The target is a DUF4911 domain-containing protein from a Deltaproteobacteria bacterium. Its binding site is mostly helical, with a stretch of nonpolar and aromatic side chains bordered by charged ones.

Target sequence: MNSVVLRLARKDIAYVKFILEGYDGLGVMRTLDPYTARVVIEYPKAQYDVLASLIDALKKERVVKEVLSWQA

The starting design is an 88-residue minibinder: MEEKIEEVVEEILENGGDDFEFDFDFEKELAKNPLLARELARKLAKKYAKKDKKELRKLLKKYEKKMKSGKNRLFYAMVAKFLEDLLQ

Predicted starting complex, target first:
Amino acid sequence: MNSVVLRLARKDIAYVKFILEGYDGLGVMRTLDPYTARVVIEYPKAQYDVLASLIDALKKERVVKEVLSWQA
Amino acid sequence: MEEKIEEVVEEILENGGDDFEFDFDFEKELAKNPLLARELARKLAKKYAKKDKKELRKLLKKYEKKMKSGKNRLFYAMVAKFLEDLLQ
């Protein structure tokens, strides 16, 4: 299982979690620090392209502030 | 796909006072494709952006209700999110 660590807008943590939970198998999010809005998404290798495209779109919307790391 | 998205946006706007139903094949794709859902929501919200804030709040409440109780909840959640941003 692969993971990606993101910094989100604080107000949008629940929104991102709702989106991920609604698309079966895309990824599972855990909040690392709610005050800094650091989260980790664990995702199947096969979902990388869809998840990365979604994160890029959310970055353009200023929901994702920063992609901190991709971890294999 | 962009032409289809614009078509669906206009259909939603034309039927916006009543319950709107997506074409079956499109609804299947919408339900499994977060990028399609996001882009449709973004374009729809862009059309709503010219409304005054009172009307935007009514729409926001409408879409917040839809995201909790029906089909296409994720699409409606994305619309609600964009409407919230317009109200900032």

All structures and binding effects here are computed rather than measured, so they may be mistaken.

At the start, the binder's third helix sets Pro34 and Leu35 against a target patch of Tyr23, Val50, Ser53 and Leu54, while its Arg38 forms a salt bridge with target Glu61. Its fifth helix covers the target from Lys11 to Tyr23. Each mutant is made from the best design so far, called the parent, and compared with it.

True or false: would a mutant with p.Leu44Phe and p.Lys54Ser outperform the parent? False, it is predicted to underperform. Neither binder residue, in helices 3 and 4 respectively, has a steady target contact in the parent, and the mutant cannot be placed reliably on the target. The contacts do not explain the loss.

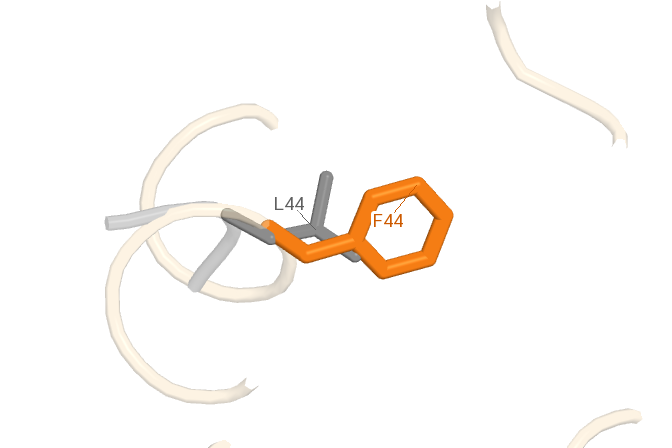
The p.Leu44Phe site, with the old side chain gray and the new one orange; target residues, blue in close-ups, are too distant to appear here. Each close-up shows one of several predicted models, with close polar atoms joined by dashes; the text counts only contacts that most of the models share.

Should we worry that p.Phe82Lys might wreck binding? Yes, binding is predicted to worsen. Phe82, on binder helix 5, rests against target Glu61. Lysine could in principle pair with that acid, but no dependable binding arrangement emerges, perhaps because the ring's packing is lost.

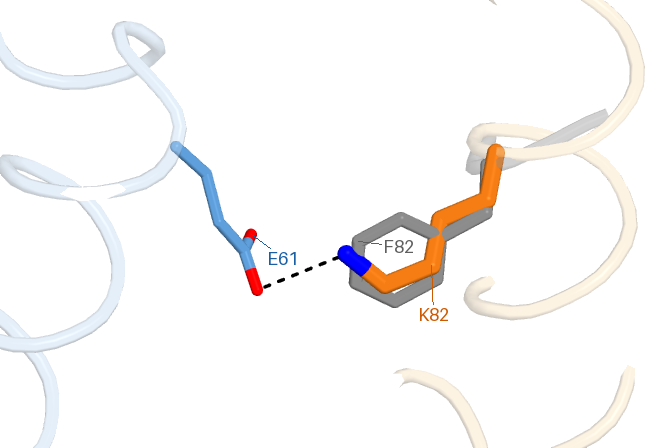
The p.Phe82Lys substitution beside target Glu61.

Is p.Lys81Arg expected to raise or lower affinity? It is expected to raise it, and this mutant becomes the parent. On helix 5, arginine does what lysine did: it forms a salt bridge with target Asp12, lies against Tyr15 and sits near the like charge of Lys11. Its broad, flat guanidinium group may suit the acid and the aromatic ring better.

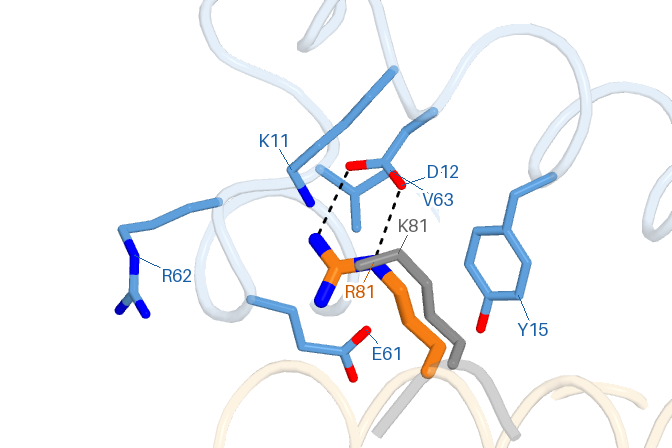
The p.Lys81Arg substitution among target residues including Lys11, Asp12 and Tyr15.

Does the binder hold the target better with p.Leu35Glu and p.Met78Phe? No, it is predicted to do far worse. In the parent, Leu35 meets target Ser53 and Leu54, and Met78 meets target Tyr15 and Ile19. The mutant has no convincing docked position. A charge on a largely nonpolar patch could be responsible, as could a rigid ring replacing a flexible chain.

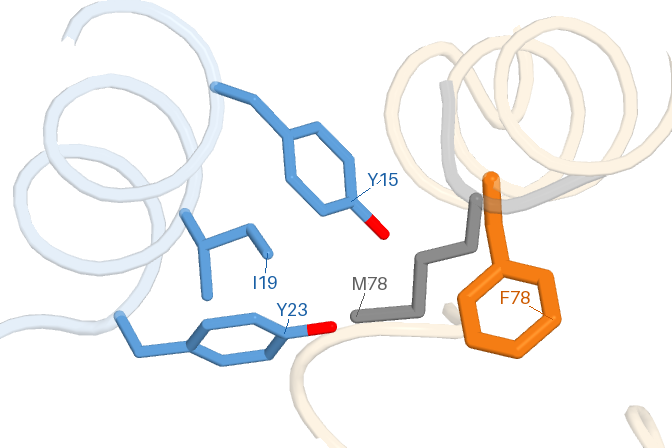
The p.Met78Phe substitution, overlaid on the parent's pose, with target Tyr15, Ile19 and Tyr23.

Is it true that p.Phe82Lys would beat the parent now that Arg81 is present? No, it is predicted to fall far short. This time binder Lys82 does form a salt bridge with target Glu61, replacing the ring's packing. In this setting, the new ion pair apparently fails to make up for what phenylalanine provides.

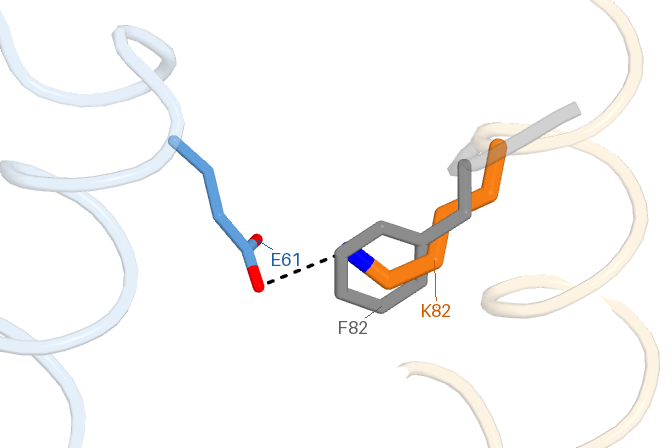
The p.Phe82Lys substitution with target Glu61.

Is there reason to fear combining p.Arg38His with p.Phe82Lys? No, the pair is predicted to enhance binding, and both are carried forward. Binder His38 keeps arginine's packing against target Ala57 and Glu61 but trades the salt bridge for a hydrogen bond. Binder Lys82 now supplies the bridge to Glu61, and Leu35 gains contact with target Val50.

Since Lys82 alone fares badly in the same parent, histidine makes the difference here. It may spare two positive side chains from competing for one acid, though it is never tested without Lys82.

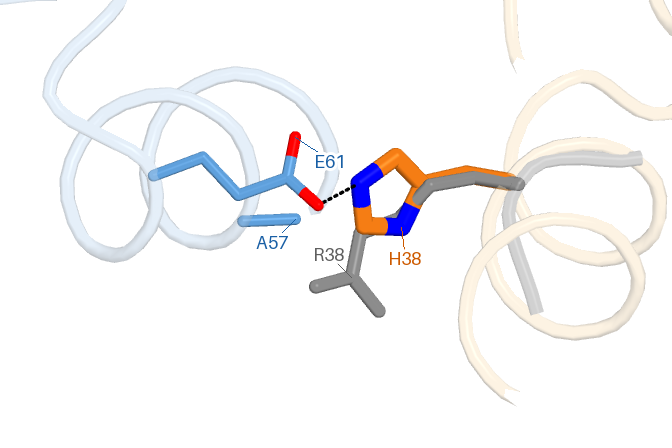
The p.Arg38His substitution with target Ala57 and Glu61.

Should p.Ala31Glu with p.Pro34Trp strengthen or weaken affinity? The expectation is a large weakening. Binder position 31 only grazes the target either way. Pro34 fits against target Tyr23, Leu26 and Val50, whereas tryptophan spreads over Tyr23, Ser53, Leu54 and Ala57 and adds a backbone hydrogen bond to Tyr23. Meanwhile, binder Leu35 loses its packing on target Val50, Ser53 and Leu54. The big ring may displace its neighbor, although the two substitutions are not tested separately.

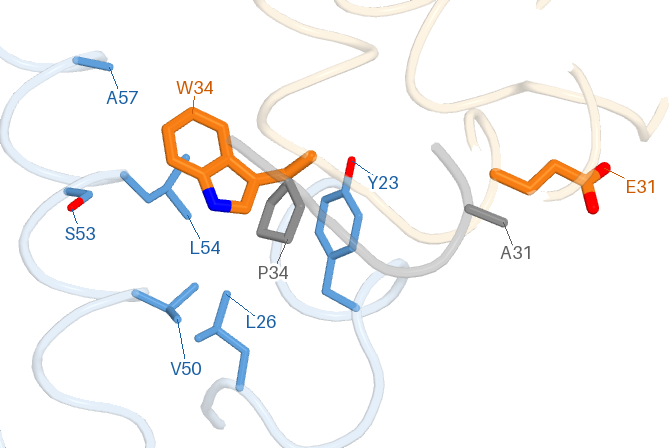
The p.Pro34Trp and p.Ala31Glu substitutions with target Tyr23, Leu26, Val50, Ser53, Leu54 and Ala57.

Does binding improve with p.Leu35Trp and p.Leu74Ile? No, it is modelled as worse. Binder Trp35 keeps only target Ser53, giving up leucine's contacts with Val50 and Leu54. Binder Ile74 touches the same target residues as before: Phe18, Ile19, Gly22 and Tyr23. New packing elsewhere, including binder Met67 on target Phe18, does not rescue the mutant, and either change of shape could be at fault.

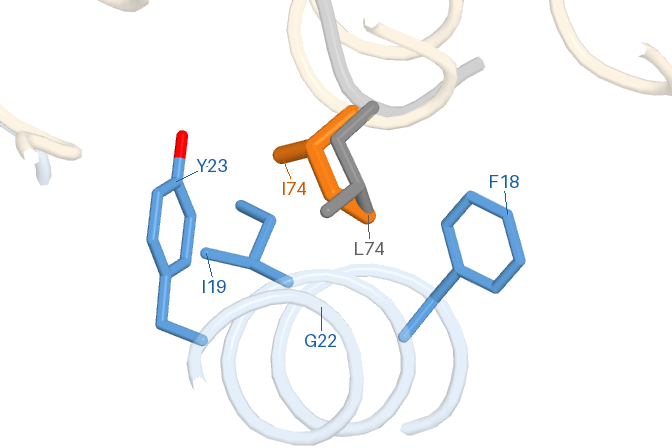
The p.Leu74Ile substitution with target Phe18, Ile19, Gly22 and Tyr23.

True or false: would p.Ala37Ile outdo the parent? False, its predicted binding is far worse. This helix 3 position goes from brushing target Tyr23 to packing against it, and binder Met78 picks up target Tyr15. However, binder Leu35 loses target Val50 and binder Leu74 loses target Gly22. The extra bulk may wedge the neighboring surfaces apart.

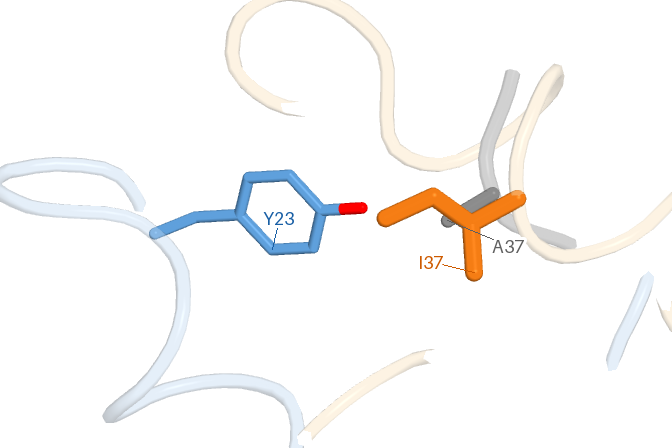
The p.Ala37Ile substitution beside target Tyr23.

Should we be nervous about p.Leu74Phe? Yes, binding is predicted to suffer. On binder helix 5, the ring retains leucine's contacts with target Phe18, Gly22 and Tyr23 but loses Ile19. An aromatic neighborhood does not always call for another aromatic, and leucine probably fits this spot more closely.

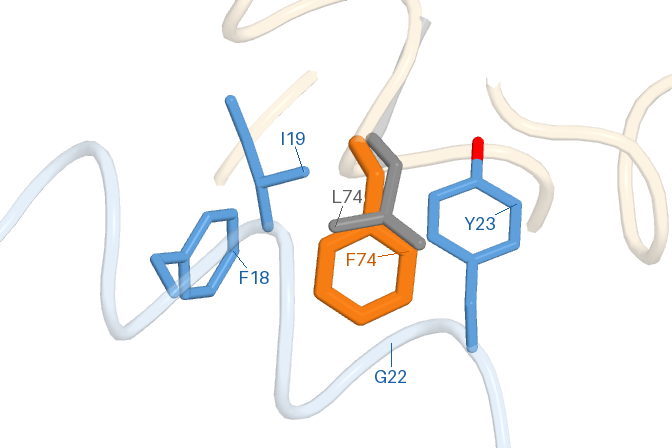
The p.Leu74Phe substitution with target Phe18, Ile19, Gly22 and Tyr23.

Are p.Lys32His and p.Lys82Arg together expected to enhance or reduce affinity? They are expected to reduce it sharply. Binder position 32, in helix 2, still only skims target Tyr23, and binder Arg82 keeps the salt bridge to target Glu61. These unchanged contacts leave the drop unexplained.

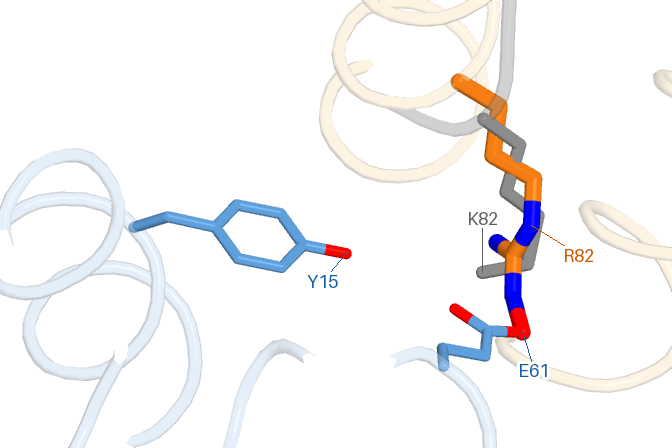
The p.Lys82Arg substitution with target Tyr15 and Glu61.

Does the design bind better with p.Ala80Val? Yes, it is predicted to, and this mutant becomes the parent. Neither alanine nor valine at this helix 5 position makes a lasting target contact, so the interface offers no direct explanation. The larger nonpolar side chain might improve packing within the binder, steadying the helix that carries Arg81 and Lys82.

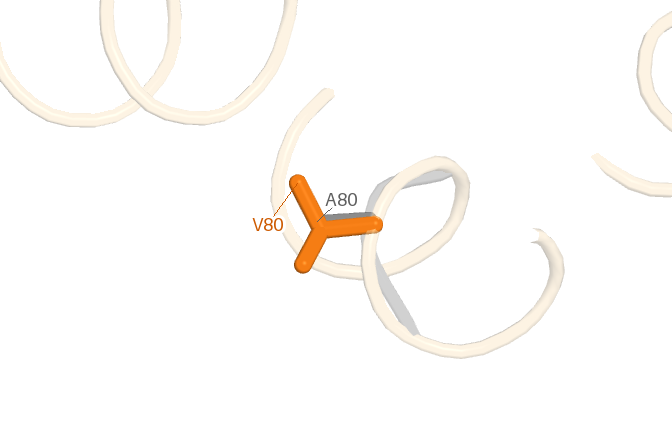
The p.Ala80Val substitution, with no target residue near enough to draw.

Is it true that p.Lys32Phe with p.Asn33Leu would surpass the parent? No, it is predicted to do far worse. Both original binder residues, where helix 2 runs into a loop, lightly touch target Tyr23. In the mutant the binder shifts, leaving Phe32 grazing target Ser53 and Leu33 without a steady partner. Binder Pro34 slides from target Tyr23 and Val50 to Ser53 and Leu54, while binder Leu35 swaps target Val50 for Lys60. The original polar pair may help keep helix 3 in register.

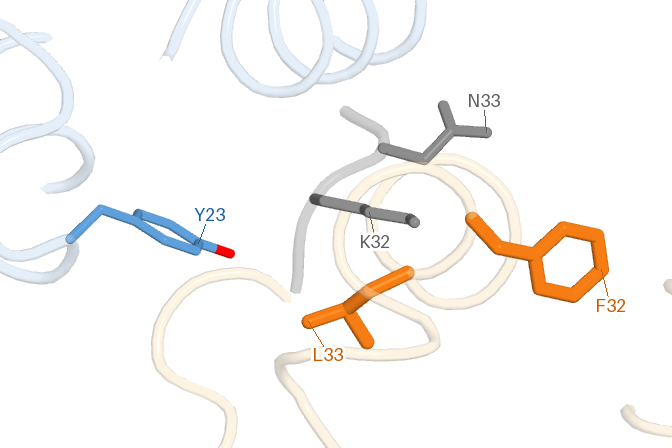
The p.Lys32Phe and p.Asn33Leu substitutions with target Tyr23, the parent overlaid on the mutant's pose.

Should we worry about going back with p.His38Arg and p.Lys82Phe? Yes, predicted binding worsens greatly. The parent engages target Glu61 through a hydrogen bond from His38 and a salt bridge from Lys82. With the original residues restored, no trustworthy complex emerges. This supports the value of the histidine and lysine pair, now with binder Val80 present.

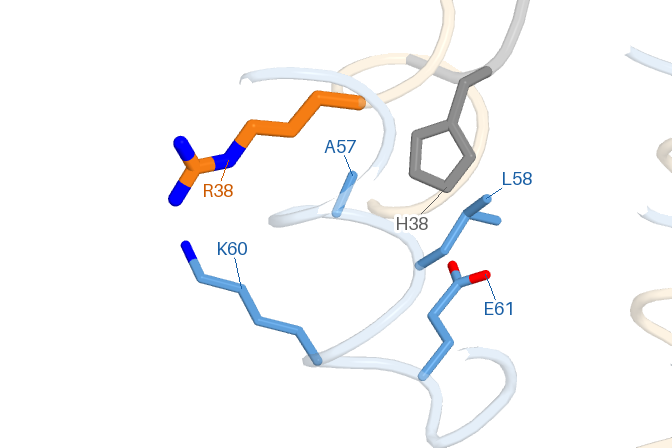
The p.His38Arg substitution, overlaid on the parent's pose, with target Ala57, Leu58, Lys60 and Glu61.

Is p.Arg81Asn likely to increase or decrease affinity? A decrease is expected. Binder Asn81 still lies against target Tyr15, but the salt bridge to target Asp12 becomes a hydrogen bond. Gains elsewhere, including a bridge from binder Asp85 to target Lys11, do not compensate. Positive charge and reach both plausibly matter here.

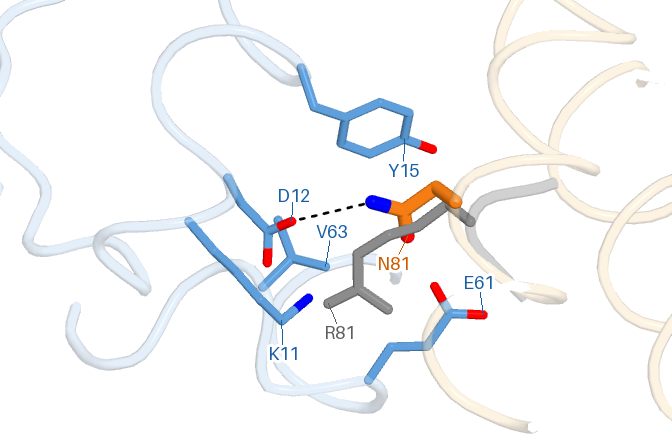
The p.Arg81Asn substitution among target residues including Lys11, Asp12 and Tyr15.

Does the binder do better with p.Lys82Glu? No, its computed binding is far worse. The salt bridge to target Glu61 gives way to two neighboring negative charges, which probably repel. Binder His38 and Arg42 gain packing against that glutamate, but binder Pro34 and Leu35 both lose target Val50, suggesting that the disturbance spreads.

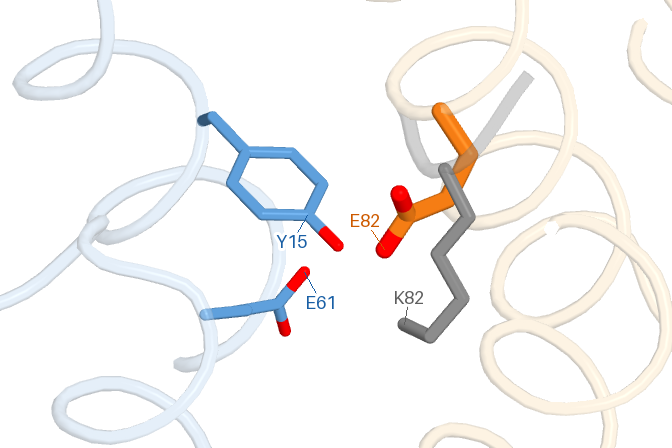
The p.Lys82Glu substitution with target Tyr15 and Glu61.

True or false: would p.Arg81Asp outperform the parent? False, it is predicted to underperform by a wide margin. Binder Arg81 pairs with target Asp12 and leans on Tyr15, while the mutant cannot be positioned with any certainty. A short acid would probably repel Asp12, which fits a heavier loss than with neutral asparagine.

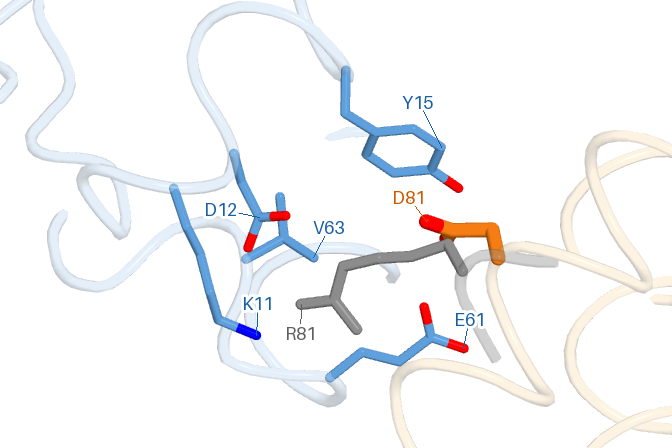
The p.Arg81Asp substitution, overlaid on the parent's pose, with target residues including Lys11, Asp12 and Tyr15.

The best design overall carries p.Arg38His, p.Ala80Val, p.Lys81Arg and p.Phe82Lys. It is predicted to bind far better than the starting design, and its interface is modelled with confidence.

Final sequence: MEEKIEEVVEEILENGGDDFEFDFDFEKELAKNPLLAHELARKLAKKYAKKDKKELRKLLKKYEKKMKSGKNRLFYAMVVRKLEDLLQ

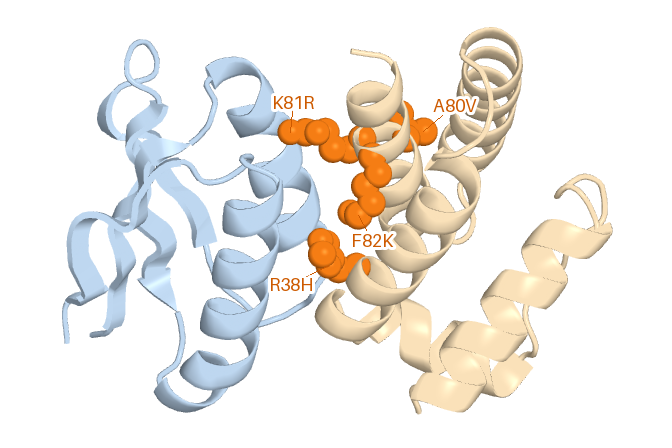
The final complex, with the target pale blue, the binder pale orange and side chains that differ from the start as orange spheres.

For this target, the predictions favor modestly sized nonpolar side chains flanked by well-placed charges. On binder helix 3, Pro34 and Leu35 cover the target patch around Tyr23, Val50 and Leu54, with a small Ala37 nearby. On binder helix 5, Arg73, Leu74, Ala77 and Met78 pack around target Phe18 and Ile19. Arginine is preferred at binder position 81, facing target Asp12 and Tyr15, and binder His38 and Lys82 are favored as a pair at target Glu61. Binder Val80 helps without a steady target contact.

The predictions disfavor extra bulk at binder positions 37 and 74, acids at 81 or 82, and Lys82 alongside Arg38. Mutants that alter binder positions 31 to 35 also fare poorly, although each carries two substitutions, so no single one can be blamed.